The surface this binder covered was mostly helical, a mix of hydrophobic, polar and charged side chains that ran on into a short loop and a strand. It belonged to a PIN family toxin, part of a toxin-antitoxin system from Thermodesulfobacteriota.

Target sequence: MGKKELKVVLDTNVLVSALLFKGELSKLLSLLKQRKCILLFSEETLNEIIRVLHYPKFALTEKEIDYLLQSEILSYAKIVETVLKFNKEVCRDREEQKFLELAVSARADYIISGDKDLLDLKKINKIRILSPNEFLLLLNKTKCCRK

The starting minibinder, 71 residues long: SLAEKFGKKYDELINFSFKAFDNSVLYQYLYRTQQGDKPTKEEAKKDAIKSIIKRWDDFLKEVKEELKKLQ

Backbone model:
Amino acid sequence: MGKKELKVVLDTNVLVSALLFKGELSKLLSLLKQRKCILLFSEETLNEIIRVLHYPKFALTEKEIDYLLQSEILSYAKIVETVLKFNKEVCRDREEQKFLELAVSARADYIISGDKDLLDLKKINKIRILSPNEFLLLLNKTKCCRK
Amino acid sequence: SLAEKFGKKYDELINFSFKAFDNSVLYQYLYRTQQGDKPTKEEAKKDAIKSIIKRWDDFLKEVKEELKKLQ
Repeated sequence: MGKKELKVVLDTNVLVSALLFKGELSKLLSLLKQRKCILLFSEETLNEIIRVLHYPKFALTEKEIDYLLQSEILSYAKIVETVLKFNKEVCRDREEQKFLELAVSARADYIISGDKDLLDLKKINKIRILSPNEFLLLLNKTKCCRK
Repeated sequence: SLAEKFGKKYDELINFSFKAFDNSVLYQYLYRTQQGDKPTKEEAKKDAIKSIIKRWDDFLKEVKEELKKLQ
């Protein structure tokens, strides 16, 4: 309460990359935890990450999936119960529209995506759509002046 | 350090147990649904509680193992 905590929507691919692969994206979750950002999910987007982490190509055990979701994500997550659906398609990729609907419904500050169709929008309402690298740069600028 | 490690794990357990308990229940519901099950909300709640208790047991076991190394 009181302080403005950043509310962030990650598309599923960004989230999977941040959870499973070493590199710049693995730092994203650490920074979100450090800055006490709120990860926003809908039932739809939560269901999607659960499903995707079970894909055989990732070769994850049930225990590993449980750890990734509960320990690394859900402790910082807010699940938005009421998500308003748009009357029109706003994004060319219909499968990505759920992230826009979530962000608008929850009044998110940022949507983080690598999807070109989402990035081409640049923003929706006052919600900025950034690539993971752009967001990391943004957070690092504000971090360098604080302990 | 061990203090920092255990502090982080403790904070996570408090969140799962109380602050983010509803997230844990919804997770168990969705997880079982994707496995082809049809759980009730009450069943998902029981699963979340069981999972959280196991996490506390595992944490306590780890703490005890580190303390025994001091013997």

In the starting model, the binder's second helix made most of the contacts, through N23, L26, Y27, L30, Y31 and Q34. N15 and F16 joined in from the first helix, and R55 from the third. All structures and binding changes here were computed, and none was confirmed by experiment. Each mutant was made from the best design so far and compared with it.

Introduced into the loop before the binder's second helix, A20R was a predicted improvement for binding. The alanine had only grazed target L74 and S75. Arginine lay against S75 and hydrogen bonded to the backbone of target A77, so its length probably let it use polar groups that a methyl could not reach. A20R was carried forward.

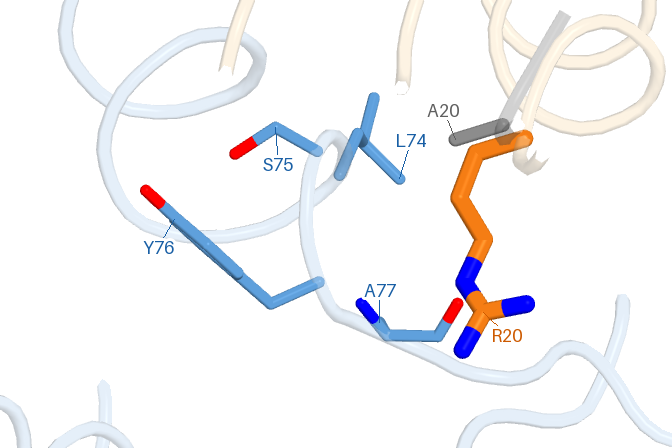
Close-up of A20R, with the old side chain in gray, the new one in orange, and target L74, S75, Y76 and A77 in blue. In every panel, a dashed line is a polar contact in that particular model; the text counts only contacts that most of the models share.

R20N weakened predicted binding. Asparagine hydrogen bonded to the backbone of target S75 instead of A77. Although binder Q35 gained a hydrogen bond to target H54, the second helix lost packing against target L46, I50 and L74. The shorter side chain may have shifted how that helix sat. Arginine stayed.

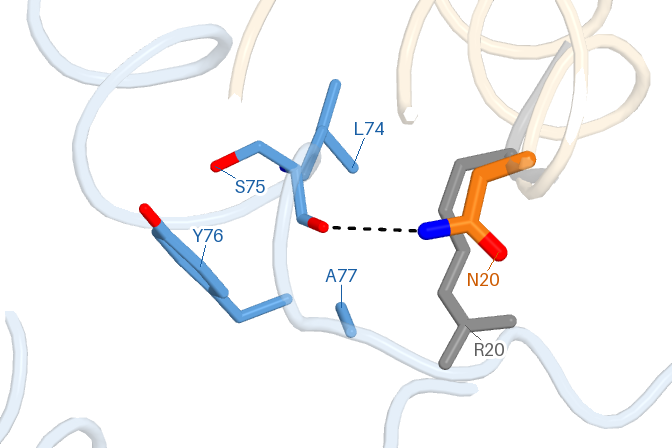
R20N beside target L74, S75, Y76 and A77.

The binder carrying R20F was predicted to underperform the best design so far. The ring rested on target S75 and Y76 but could not replace arginine's hydrogen bond. New hydrogen bonds appeared elsewhere, to target Y76 and S71, while binder N15 and F16 lost their hold on S75. Aromatic packing was apparently a poor exchange here, and R20 was retained.

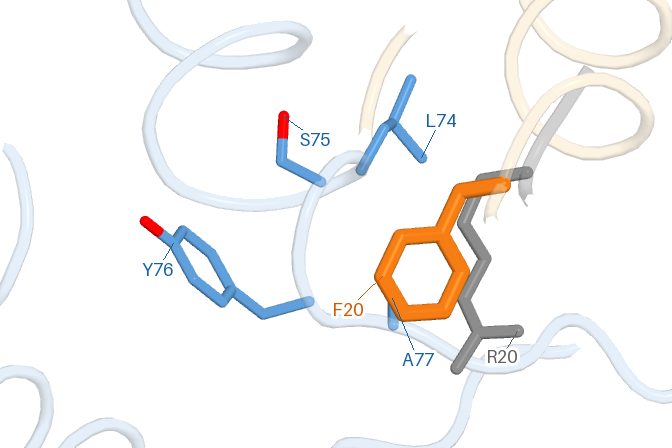
R20F with target residues L74 through A77.

Predicted binding after Y27H, in the second helix, was better than that of the best design so far. Tyrosine had touched target I50, L69, Q70 and L74 and hydrogen bonded to D66. Histidine kept just the hydrophobic partners, I50, L69 and L74. Binder R55 lost its salt bridge to D66, but binder E12 and F16 gained contacts with target Y76 and L74, respectively. Perhaps the smaller ring let the first helix settle closer. Y27H joined A20R.

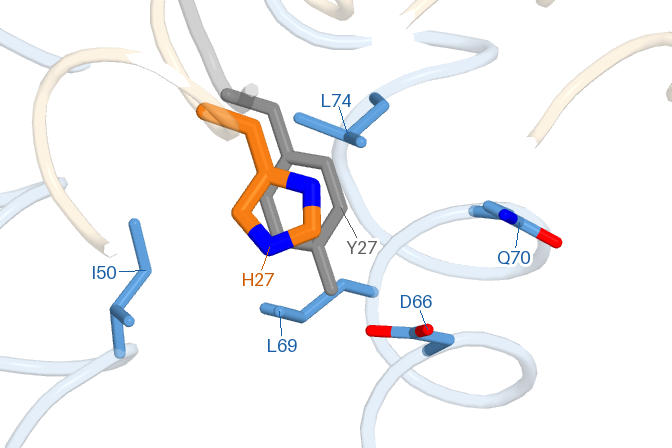
Y27H among target I50, D66, L69, Q70 and L74.

The modelled grip of the L26G mutant loosened sharply. This second-helix leucine had nestled against target E43, L46 and I79, and without it the binder could not be placed reliably. Glycine removes the side chain and also tends to destabilize a helix, so either effect could have been responsible. L26 stayed.

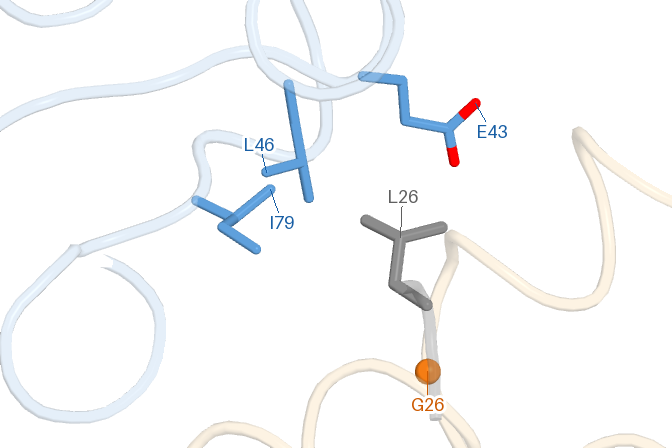
L26G laid onto the earlier design's pose, with target E43, L46 and I79.

Farther along the same helix, Y31F was a large setback for predicted binding. Tyrosine had leaned on target I50 and H54 and hydrogen bonded to E62. Phenylalanine touched H54 and E62, but lost the hydrogen bond and the I50 contact. Since the residues differ only by a hydroxyl, its bond to the carboxylate was probably important. The mutation was dropped.

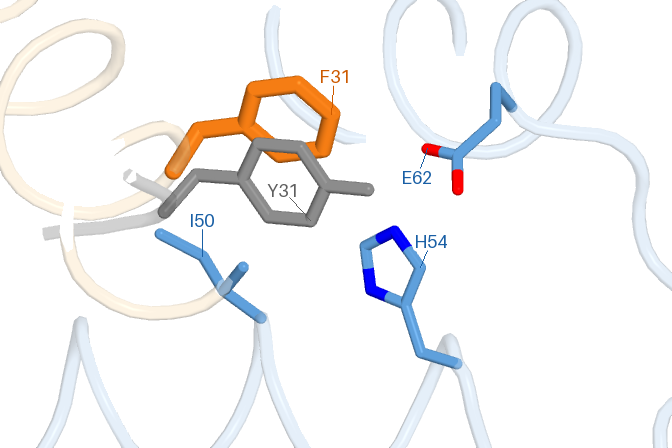
Y31F near target I50, H54 and E62.

N23Y, early in the second helix, greatly weakened computed binding. Asparagine had hydrogen bonded to the backbone of target L74 and A77 while touching L74 and I79. The mutant gave no trustworthy bound arrangement. A bulky ring presumably could not fit where a compact amide had paired with the target's main chain, and it was not kept.

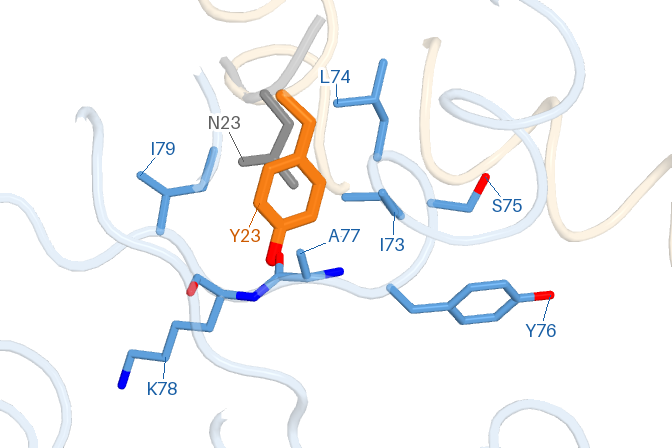
N23Y laid onto the earlier design's pose, with target residues I73 through I79.

With N23A, the binder was predicted to fall far short of the best design so far. Again its position on the target was uncertain. Alanine is small and suits a helix, so crowding could hardly explain this result. Together, the two substitutions suggested that asparagine's hydrogen bonds to the target backbone were what mattered. N23 remained.

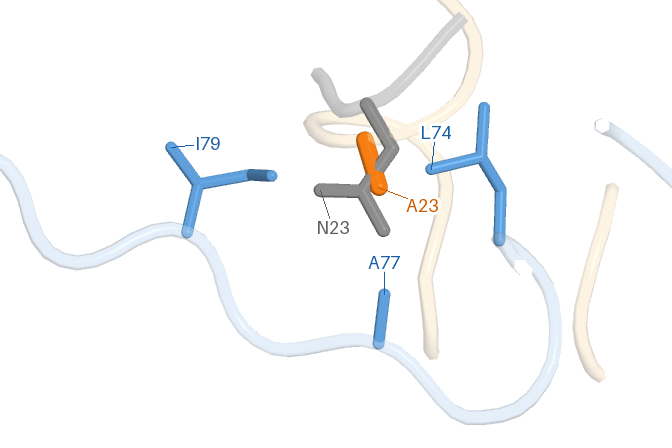
N23A next to target L74, A77 and I79.

Expected binding after Q34G was far worse than that of the best design so far. At the far end of the second helix, glutamine had hydrogen bonded to the side chain and backbone of target N47 and lain against R51. No convincing complex emerged with glycine. Losing that polar anchor was a plausible cause, though a floppier helix could also have contributed. Q34 stayed.

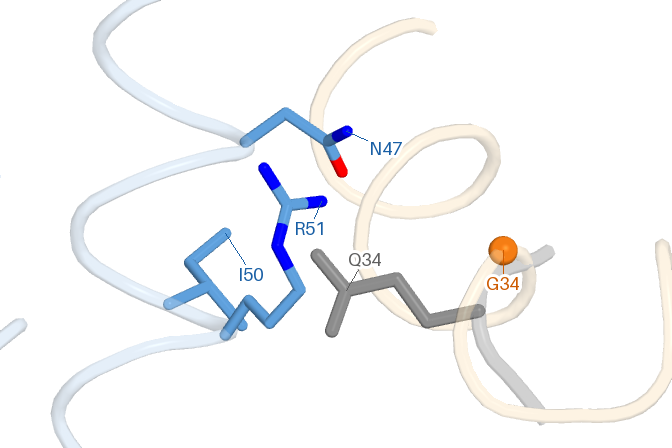
Q34G laid onto the earlier design's pose, with target N47, I50 and R51.

The predicted grip of the Q28K mutant tightened. This second-helix glutamine had made no lasting contact with the target, whereas lysine formed a salt bridge with target D66. Binder S51 also gained a hydrogen bond to D66, R20 gained one to the backbone of target S75, and Y31 settled against target E62. D66 had lost partners with Y27H, so the lysine probably satisfied an available negative charge. Q28K was carried forward with A20R/Y27H.

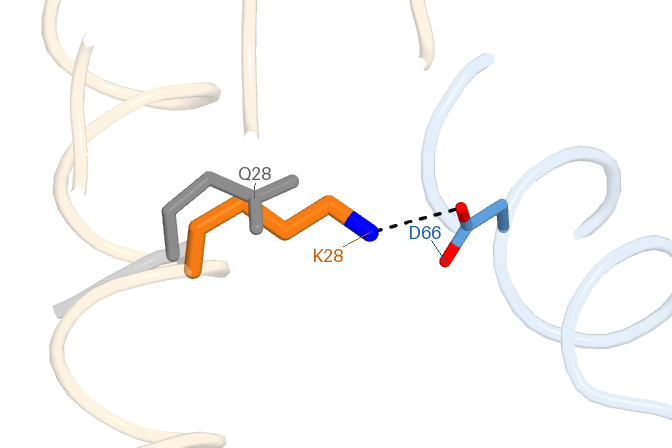
Q28K and target D66.

Introduced at that same position, K28L was a major predicted setback. Leucine could not form the salt bridge to target D66, and the binder no longer had a well-defined placement. With lysine ahead of both glutamine and leucine, the simplest reading was that this spot favored a positive charge and disfavored a greasy group beside the carboxylate. K28 was retained.

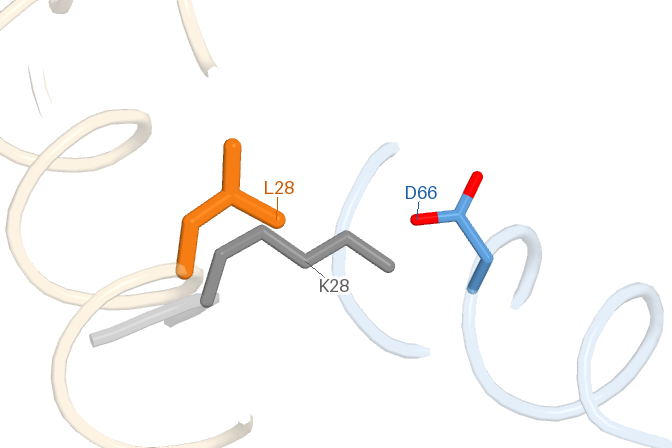
K28L and target D66.

L30Q severely weakened modelled binding. From the middle of the second helix, leucine had pressed against target L46, N47 and I50. The glutamine mutant could not be positioned with confidence. Glutamine is of broadly similar size, so the likely problem was burying a polar amide against hydrophobic L46 and I50. Leucine stayed.

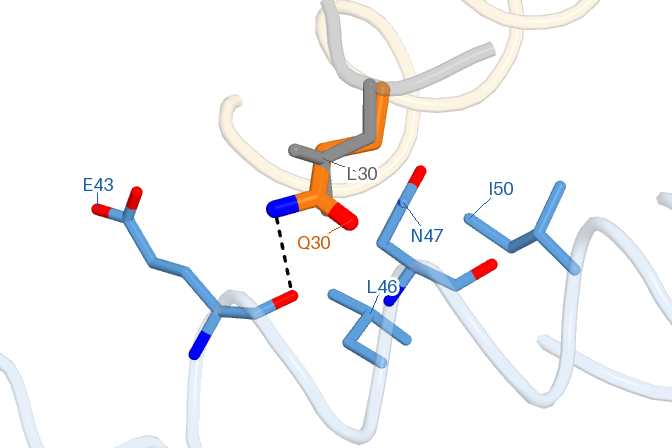
L30Q with target E43, L46, N47 and I50.

The binder carrying R20K roughly matched the best design so far in predicted binding. By this stage, the loop arginine was hydrogen bonding to the backbone of target S75 and resting on Y76. Lysine touched both and bonded to the backbone of A77. Given the poorer results with alanine, asparagine and phenylalanine, a long, flexible, positively charged donor seemed to suit the position. With no clear gain, R20 was kept.

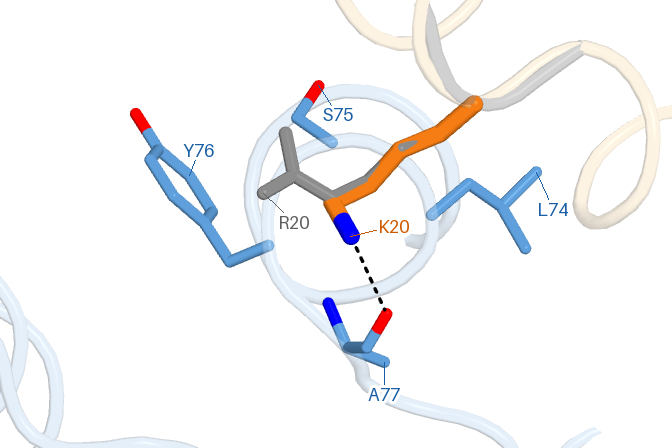
R20K alongside target L74, S75, Y76 and A77.

Computed binding after E12L, in the first helix, was much worse than that of the best design so far. Glutamate had contacted target S71, S75 and Y76, hydrogen bonding to Y76 and, through its own backbone, to S75. Leucine kept only the packing on S71 and Y76. Binder N15, F16 and R20 also lost contacts, which suggested that the glutamate helped seat this whole stretch. E12 remained.

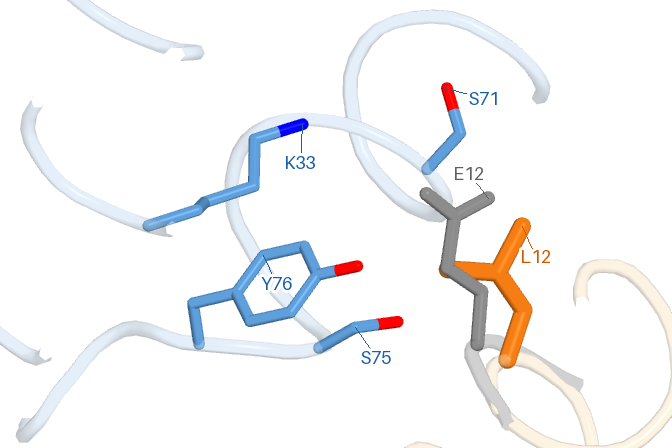
E12L near target K33, S71, S75 and Y76.

The grip of the R55G mutant was predicted to loosen greatly. From the third helix, arginine had lain against target Y67 and hydrogen bonded to Q70 and S71, while glycine made no consistent contact. Also lost were the binder's S51 hydrogen bond to target D66, its D58 salt bridge to target K63 and its Y31 packing on target E62. Arginine probably held the third helix in place, although glycine may have destabilized the helix too. R55 stayed.

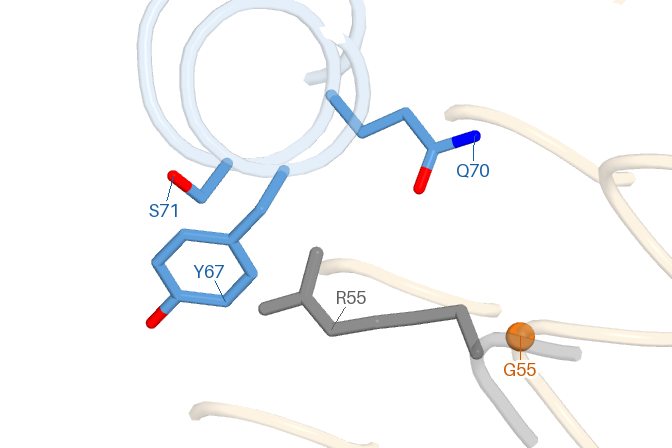
R55G with target Y67, Q70 and S71.

Introduced into the first helix, N15K was about neutral for predicted binding. Lysine still touched target S75 but gave up asparagine's hydrogen bond to its backbone, while binder E12 gained a salt bridge with target K33. Either those changes offset each other or the original bond contributed little. The mutation was not adopted.

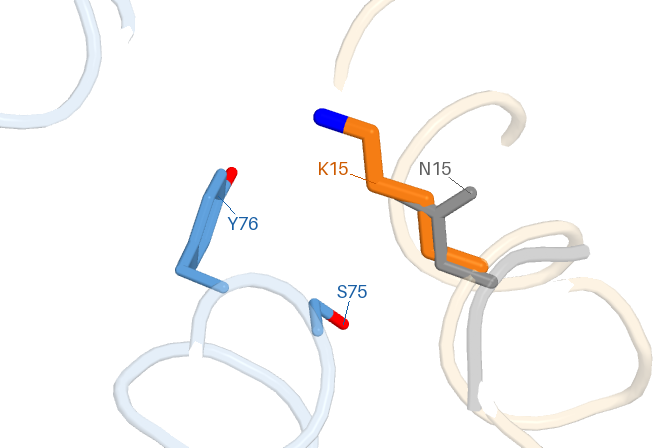
N15K beside target S75 and Y76.

The best design overall was A20R/Y27H/Q28K, which had a confidently modelled interface and was predicted to bind far better than the starting design.

Its sequence: SLAEKFGKKYDELINFSFKRFDNSVLHKYLYRTQQGDKPTKEEAKKDAIKSIIKRWDDFLKEVKEELKKLQ

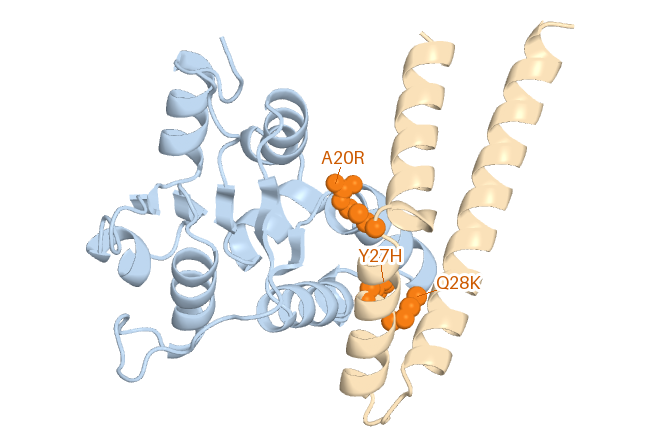
The whole final complex, with the target in pale blue, the binder in pale orange, and the side chains changed by A20R/Y27H/Q28K as orange spheres.

For this target, the predictions favored a binder helix that combined hydrophobic packing with well-placed polar groups. Binder L26 and L30 covered the patch formed by target L46, I50 and I79, and histidine did better than tyrosine beside them at position 27. Around that core, the favored binder residues were asparagine at 23 for the target backbone at L74 and A77, lysine at 28 for target D66, tyrosine with its hydroxyl at 31 for target E62, and glutamine at 34 for target N47.

On the binder's flanks, the models preferred glutamate at 12 near target Y76, arginine or lysine at 20 to reach the backbone around target S75 to A77, and arginine at 55 against target Y67, Q70 and S71. Position 15 accepted either asparagine or lysine. The predictions argued against glycine at helical contact positions, a polar amide in place of L30, a tiny or bulky replacement for N23, and nonpolar substitutes for the side chains that made hydrogen bonds or a salt bridge at 12, 20, 28 and 31.